# Designing an antibody Fv against a MazG-like protein

Target, a MazG-like family protein from Gammaproteobacteria: MGLGDAAKFQFVHKSLEFKHPEKLKKHLLTEALVSTMNEMISQDEKWGSDRELSSFVWNAILVEEVGEVSKAILEKEGLREELVQVAAVALQWIENIDRNNR

Starting Fv: VH: QVQLVQSGAEVKKPGSSVKVSCKASGGSIVDKFISWVRQAPGQGLEWMGGIFLMLGFINYAQKFQGRVTITADESTSTAYMELSSLRSEDTAVYYCARGNRLHSIRNGFDIWGQGTMVTVSS VL: DIQMTQSPSTLSASVGDRVTITCRASQSIKKYLAWYQQKPGKAPKLLIYKAKKLESGVPSRFSGSGSGTEFTLTISSLQPDDFATYYCQQALRFPLTFGGGTKVEIK

Predicted structure:
């Protein structure tokens, strides 16, 4: 995907509004966001895209991943990866909510 | 402790179907990934497919696509695997196995059923 | 599909020996590898997940290492109870696939 394709994605999502666009550059396409997006894609490939799960199910998944974060801290290994998992689940849950509000 | 208890051994004729059950005692099958793995005599392990009811998810290995059907019944805590159009090569021990995560297969299978021998007479 | 290749297929060893079993994936599976022990007539038993994490109740003489495409299972001092067949399994993506197995026999 070239630079023009990235700009095209931004324009296609014109319904998205940034309160402080002059401050956005700091956060755009950071390693953390890229890792999270890649994990969301991997989860879609594994389990299917646009999943329709209840908030109870989404919350159970999220809490389980938070538990893995705690385990990673205690084991002194894999913290970044488990946080990426937490972020991916949270974003996919928000996306499910947004689909149902359309 | 959660245990997976499978139905008993079966002897089948070529061309018929078999349905093997896997009952979870001491726990639920809804919130875990339940897989089916077979092992021909003297051979290795082969993943056939699995079901994750909480996620509304079913997946089959391509080799078994069209012949295998995996289902689960929440009210009885029982998963089922049905294999149709049986041939002698399907003679194997069939295992059910459980993952330990709500939405992940990454931890492997921590609980296995005792296995069900299916013999297809040639 | 991700193919898993184990070596050796058979290994002869004595009690007390250090045993190493190798598993290779046809493409990167990161750290998402499990090891199982299986005795004749019994179901497989999970030993290690995520390449090196020991399952509860598994003796500390078992250890795992590796990432990407190359993985090892090590038994630091083989015990009589350890004579069995060992399988690796990639746990990254469907279809889940197993190695061909390594039978550890009495020398």
């Amino acid at each position: 995907m070239g630079l023009g394709d990235a700009a095209k994605f931004q324009f296609v999502h014109k319904s998205l509004e940034f309160k402080h666009p002059e401050k956005l550059k700091k956060h755009l396409l950071t390693e953390a966001l890229v890792s999270t997006m890649n994990e969301m894609i991997s989860q879609d490939e594994k389990w299917g895209s646009d999943r329709e799960l209840s908030s109870f199910v989404w919350n159970a998944i999220l809490v389980e991943e938070v538990g893995e974060v705690s385990k990673a801290i205690l084991e002194k290994e894999g913290l970044r990866e488990e946080l990426v998992q937490v972020a991916a689940v949270a974003l996919q849950w928000i996306e499910n909510i947004d689909r149902n509000n359309r | 402790q959660v245990q997976l208890v499978q139905s008993g051994a079966e002897v089948k004729k070529p061309g018929s179907s078999v349905k093997v059950s896997c009952k979870a005692s001491g726990g639920s099958i809804v919130d875990k990934f339940i897989s089916w793995v077979r092992q021909a005599p003297g051979q290795g392990l082969e993943w056939m497919g699995g079901i994750f009811l909480m996620l509304g998810f079913i997946n089959y290995a391509q080799k078994f696509q069209g012949r295998v059907t995996i289902t689960a019944d929440e009210s009885t805590s029982t998963a089922y695997m049905e294999l149709s159009s049986l041939r002698s090569e399907d003679t194997a021990v069939y295992y059910c196995a459980r993952g330990n995560r709500l939405h992940s297969i990454r931890n492997g299978f921590d609980i296995w059923g005792q296995g069900t021998m299916v013999t297809v007479s040639s | 599909d991700i193919q898993m290749t184990q070596s050796p297929s058979t290994l002869s060893a004595s009690v007390g020996d250090r045993v190493t079993i190798t598993c290779r994936a046809s493409q990167s599976i990161k750290k998402y590898l499990a090891w199982y022990q299986q005795k004749p007539g019994k179901a497989p038993k999970l030993l290690i997940y995520k390449a090196k994490k020991l399952e509860s109740g598994v003796p500390s003489r078992f250890s795992g290492s590796g990432s990407g495409t190359e993985f090892t299972l090590t038994i630091s001092s083989l015990q009589p109870d350890d004579f069995a067949t060992y399988y690796c399994q990639q746990a990254l993506r469907f279809p889940l696939t197993f190695g061909g197995g390594t039978k550890v026999e009495i020398k």

The site is largely helical and rich in glutamates, including Glu64, Glu65 and Glu68, with a greasier patch formed by Trp47, Val57, Ala60 and Ile61. Lys46 sits beside Trp47.

Binder residues are marked heavy or light and numbered sequentially along each chain; all others belong to the target. Each variant is compared with the reference, the best design so far. All structures and outcomes here come from computation, not experiment.

## Variant 1

Problem: Light Lys52, in CDR-L2, forms a salt bridge with Glu77. What does K52N do?

Solution: Computed binding is essentially unchanged, and the reference stays. The asparagine hydrogen-bonds to Glu77 while light Lys53 picks up the salt bridge, which probably compensates.

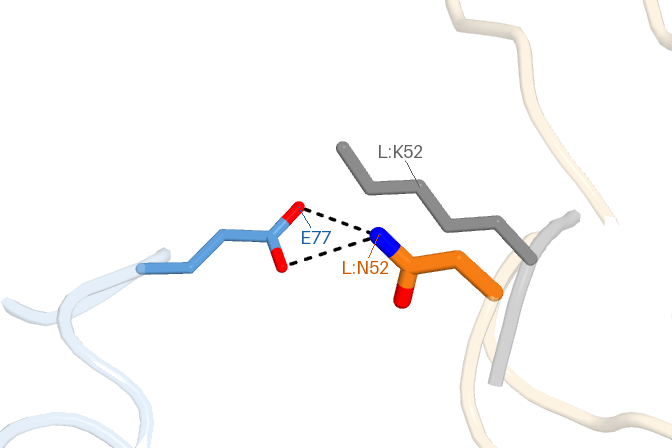
Light K52N beside target Glu77, with the old side chain gray, the new one orange and the target blue. Throughout, dashed lines are the polar contacts of just the one model drawn; a bond that most other predictions lack is treated as absent in the text.

## Variant 2

Problem: Heavy Leu102 (CDR-H3) lies against Ala60, Ile61 and Glu64, and light Phe94 (CDR-L3) against Lys46 and Trp47. How do heavy L102Y and light F94Y fare together?

Solution: The variant is a far poorer predicted binder and is dropped. It cannot be placed reliably on the target, so contacts offer no explanation and neither tyrosine can be singled out.

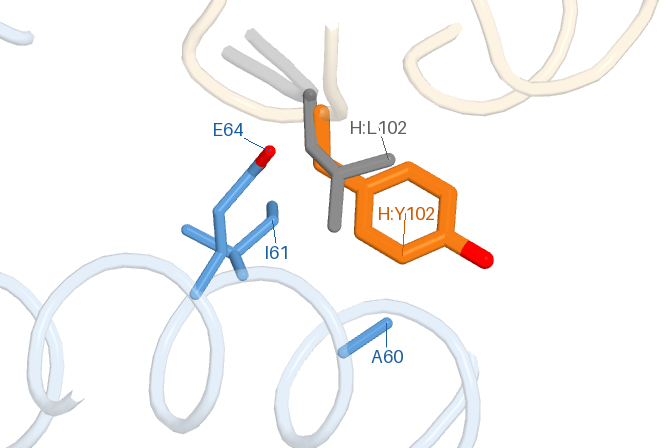
Heavy L102Y with target Ala60, Ile61 and Glu64.

## Variant 3

Problem: Light Leu92, in CDR-L3, only grazes Lys46. What if light L92D accompanies light K52N, at the lysine bridging to Glu77?

Solution: The pair is predicted to stabilize the complex and becomes the reference. Light Asp92 makes a backbone hydrogen bond to Lys46, light Asn52 just brushes Glu77, and light Lys53 again takes over the bridge. Since K52N alone is neutral, L92D probably drives the gain, perhaps by putting negative charge near Lys46.

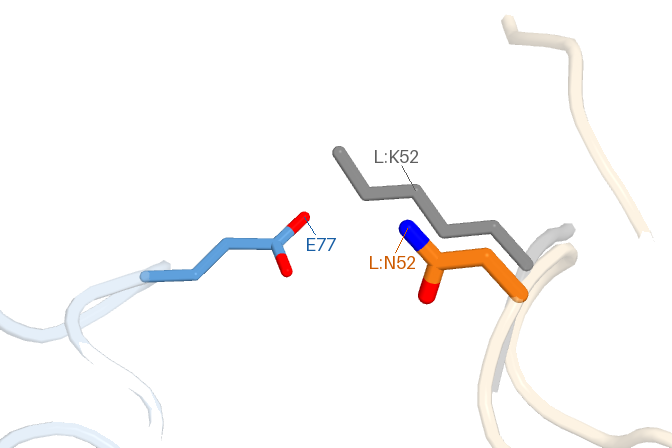
Light K52N with target Glu77.

## Variant 4

Problem: Heavy Leu102 contacts Ala60 and Glu64; heavy His103 rests on Trp47, Arg51 and Ile61 and hydrogen-bonds to Arg51. What follows from heavy L102N with H103Y?

Solution: Computed binding goes down, so neither is kept. The tyrosine reaches further, to Gln43 and Val89, but the asparagine leaves Ala60, and heavy Arg101 loses its salt bridge to Glu64. Those losses may outweigh the added surface.

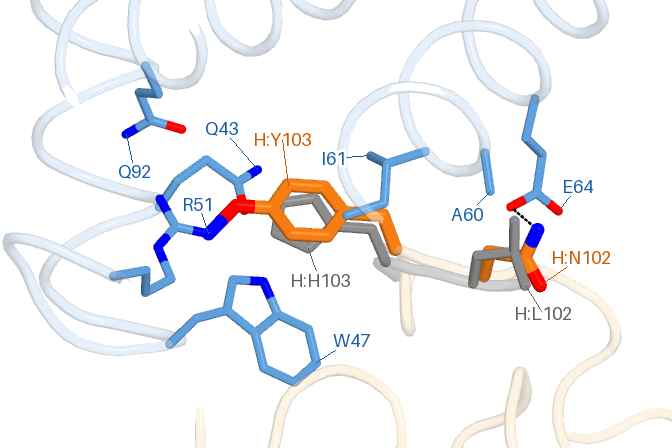
Heavy L102N and H103Y among target Gln43, Trp47, Arg51, Ala60, Ile61 and Glu64.

## Variant 5

Problem: In CDR-H3, heavy Asn100 hardly meets Glu64, and heavy Ile105 leans on Trp47. What do N100P and I105T do?

Solution: This is a better predicted binder and the new reference. The threonine keeps Trp47 and adds packing and a hydrogen bond to Lys46. The proline adds no contact but may stiffen the loop. Either replacement could be responsible.

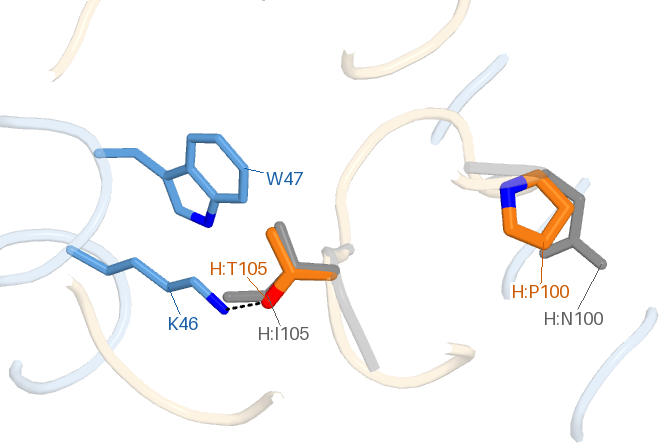
Heavy I105T and N100P with target Lys46 and Trp47.

## Variant 6

Problem: Heavy Phe57 (CDR-H2) touches Trp47, and heavy Leu102 touches Ala60 and Glu64. How does heavy F57Y with L102R compare?

Solution: It is expected to be a weaker binder and is set aside. The tyrosine hydrogen-bonds to the Lys46 backbone and the arginine bridges to Glu64, but the Ala60 contact disappears. These polar gains may not repay burying polar groups and losing the leucine's fit.

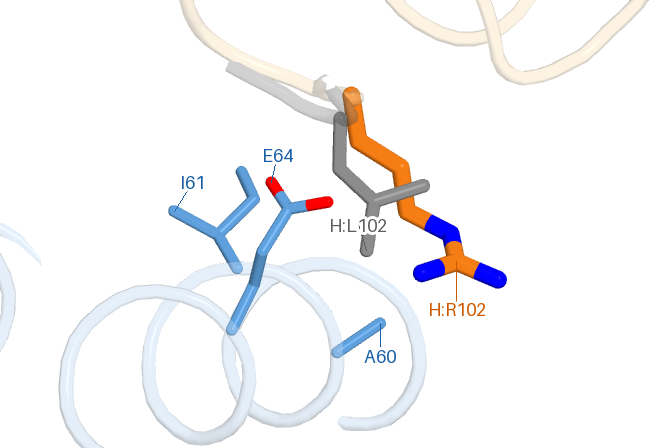
Heavy L102R with target Ala60, Ile61 and Glu64.

## Variant 7

Problem: Light Tyr32, in CDR-L1, has no lasting target contact in the reference. What is the effect of Y32S?

Solution: Predicted binding holds level, and the reference stands. The serine makes no lasting contact either. Heavy Arg106 trades Glu39 for Glu65 and Glu82, and light Lys31 reaches Glu77, with no evident net benefit.

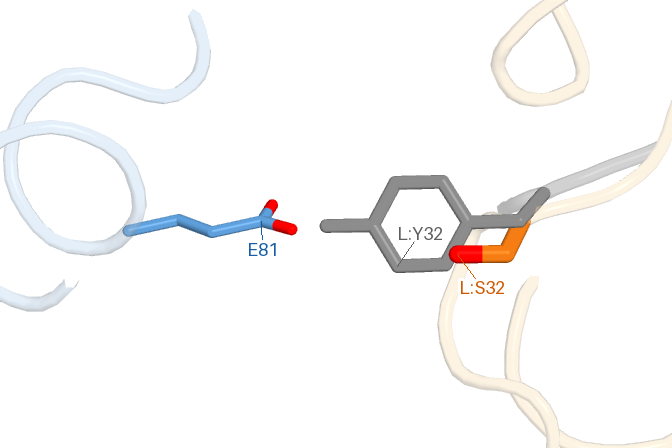
Light Y32S with target Glu81.

## Variant 8

Problem: Heavy Ser104, in CDR-H3, skims Trp47. What happens with S104W?

Solution: The replacement is predicted to destabilize the complex and is discarded. The tryptophan finds no steady partner, and the backbone hydrogen bond to Lys46 shifts from light Asp92 to light Ala91. Its bulk may disturb the loop.

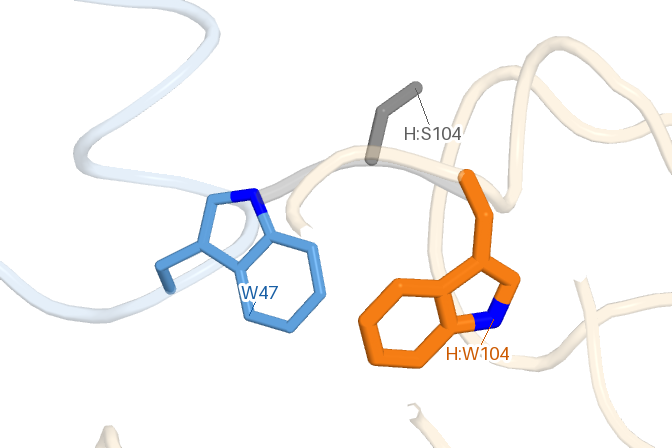
Heavy S104W with target Trp47.

## Variant 9

Problem: Light Asp92 hydrogen-bonds to Lys46 through the backbone. What does D92W change?

Solution: Computed binding falls, and the aspartate stays. The tryptophan keeps that bond and adds contact with Ser42, so the contacts do not explain the drop. Losing negative charge near Lys46 is a plausible cause.

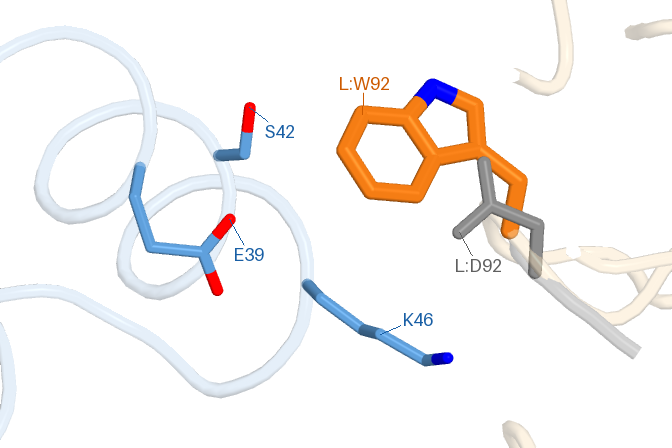
Light D92W with target Glu39, Ser42 and Lys46.

## Variant 10

Problem: Heavy His103 touches Trp47 and Ile61 and hydrogen-bonds to Arg51; light Asn52 hydrogen-bonds to Glu77. How do heavy H103R and light N52K perform?

Solution: They give a poorer predicted binder and are not retained. The arginine bonds to Gln43 but leaves Trp47 and brings positive charge close to Arg51. The lysine merely reclaims Glu77 from light Lys53. Given Variant 1, repulsion from Arg51 is the likelier cause.

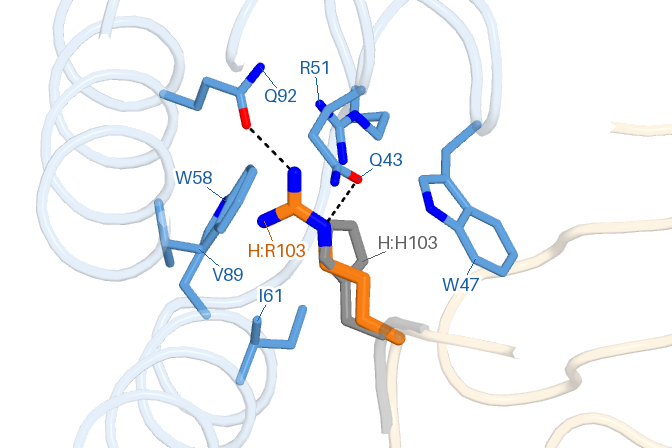
Heavy H103R among target Gln43, Trp47, Arg51 and Ile61.

## Variant 11

Problem: Heavy Arg101 (CDR-H3) forms salt bridges with Glu64, Glu65 and Glu68, and light Asp92 has its backbone bond to Lys46. What about heavy R101T with light D92G?

Solution: A weaker binder is expected, so the reference stays. The threonine only rests on Glu64, and the glycine scarcely reaches Lys46. Both replacements remove a charge that complements the target, and both may contribute.

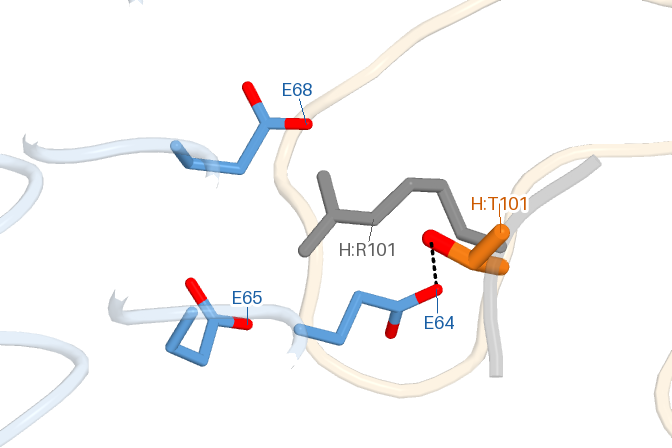
Heavy R101T with target Glu64, Glu65 and Glu68.

## Variant 12

Problem: Heavy Phe52, in CDR-H2, sits against Trp47. What does F52H do?

Solution: Computed binding goes up, making this the reference. The histidine has no persistent target contact, but heavy Phe57 now reaches Lys46 and heavy His103 gains a backbone hydrogen bond to Glu64. The benefit may be indirect, with neighboring residues settling differently.

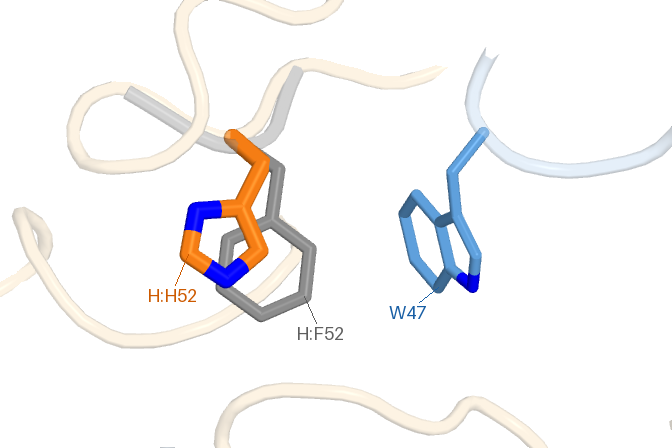
Heavy F52H with target Trp47.

## Variant 13

Problem: Heavy Arg101 still pairs with Glu64, Glu65 and Glu68. How does R101W fare?

Solution: It is predicted to destabilize the complex and is dropped. The tryptophan lies on Glu64 but cannot form salt bridges. Together with Variant 11, this suggests that the position needs charge, which bulk cannot replace.

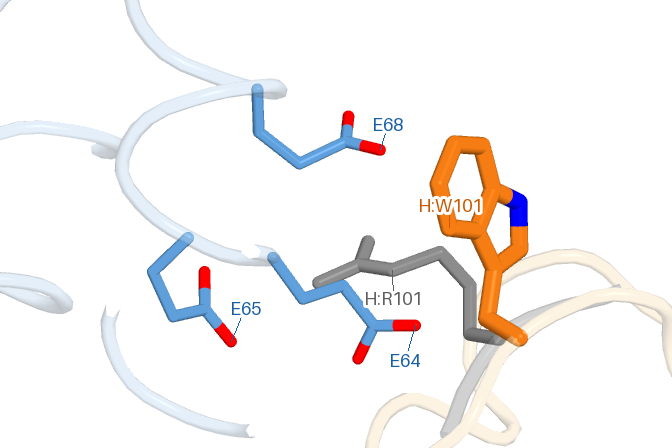
Heavy R101W with target Glu64, Glu65 and Glu68.

## Variant 14

Problem: Heavy His103 contacts Trp47 and Ile61, and hydrogen-bonds to Arg51 and, through the backbone, Glu64. What results from H103A?

Solution: Computed binding stays about the same, and the histidine remains. Alanine keeps only the Ile61 contact, so the histidine's other interactions apparently add little overall.

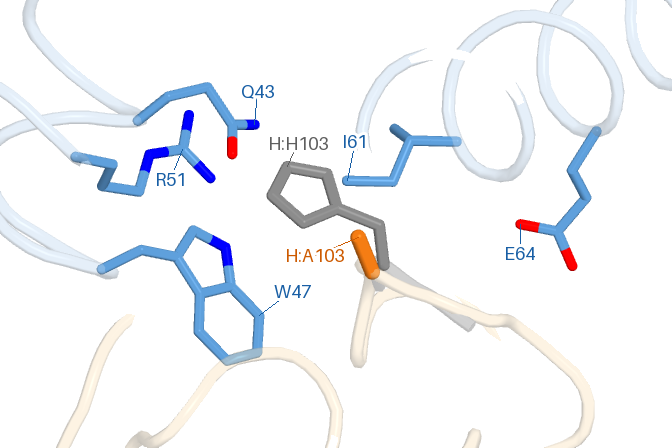
Heavy H103A among target Trp47, Arg51, Ile61 and Glu64.

## Variant 15

Problem: Heavy Thr105 nestles against Lys46 and hydrogen-bonds to it. What does T105D bring?

Solution: The variant is a poorer predicted binder and is not kept. A salt bridge to Lys46 forms, but the threonine's packing goes, as do light Asp92's bond to Lys46 and heavy His103's contact with Trp47. The two aspartates may compete for one lysine.

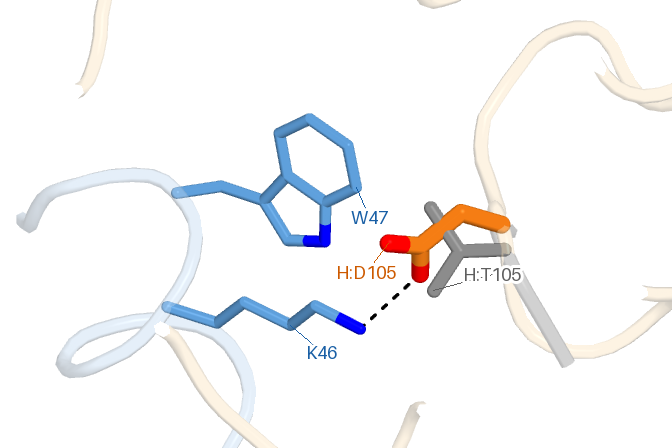
Heavy T105D with target Lys46 and Trp47.

## Variant 16

Problem: Heavy Arg106, in CDR-H3, bridges to Glu39 and hydrogen-bonds to Gln85. What is the effect of R106V?

Solution: Predicted binding is much as before, and the reference stands. The valine holds no target contact. The arginine's shifting partners in Variant 7 also suggest that it is loosely engaged.

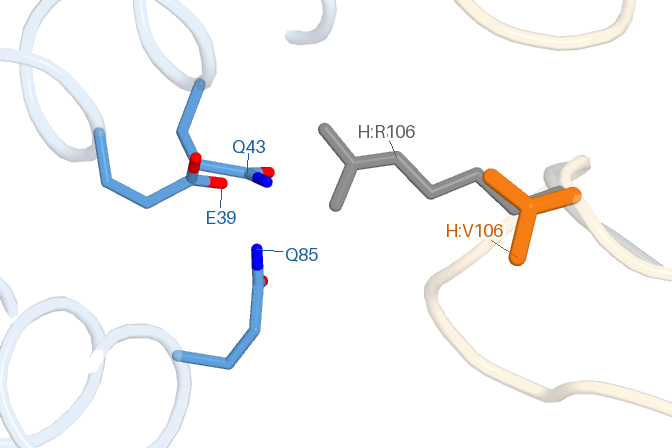
Heavy R106V with target Glu39, Gln43 and Gln85.

## The resulting design

The best design is Variant 12: VH: QVQLVQSGAEVKKPGSSVKVSCKASGGSIVDKFISWVRQAPGQGLEWMGGIHLMLGFINYAQKFQGRVTITADESTSTAYMELSSLRSEDTAVYYCARGPRLHSTRNGFDIWGQGTMVTVSS VL: DIQMTQSPSTLSASVGDRVTITCRASQSIKKYLAWYQQKPGKAPKLLIYKANKLESGVPSRFSGSGSGTEFTLTISSLQPDDFATYYCQQADRFPLTFGGGTKVEIK

It carries heavy F52H, N100P and I105T, and light K52N and L92D. It is a far better predicted binder than the start, though confidence in the modelled interface is moderate.

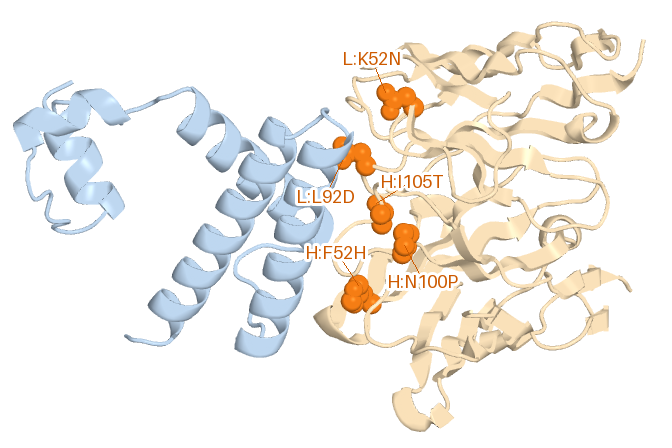
The final complex, target pale blue and binder pale orange, with side chains changed from the start as orange spheres.

## What this target wants

The predictions favor a positive charge at heavy 101, facing Glu64, Glu65 and Glu68. Around Lys46 they favor aspartate at light 92 and a small, neutral hydrogen bonder at heavy 105, the threonine that arrives together with heavy Pro100. Histidine is preferred to phenylalanine at heavy 52.

Hydrophobic side chains cover the greasy patch: heavy Leu102 on Ala60 and Ile61, heavy Met54 on Val57, and heavy Leu55, heavy Phe57 and light Phe94 on Trp47. Every variant replacing heavy Leu102 loses predicted binding, though each carries another change. Light Lys50 and Lys53 meet further glutamates but are untested. Heavy 103 tolerates alanine, heavy 106 valine and light 32 serine.

The predictions argue against tryptophan at heavy 101, heavy 104 or light 92, against aspartate at heavy 105, and probably against positive charge beside Arg51. An added contact or salt bridge does not by itself make a better predicted binder.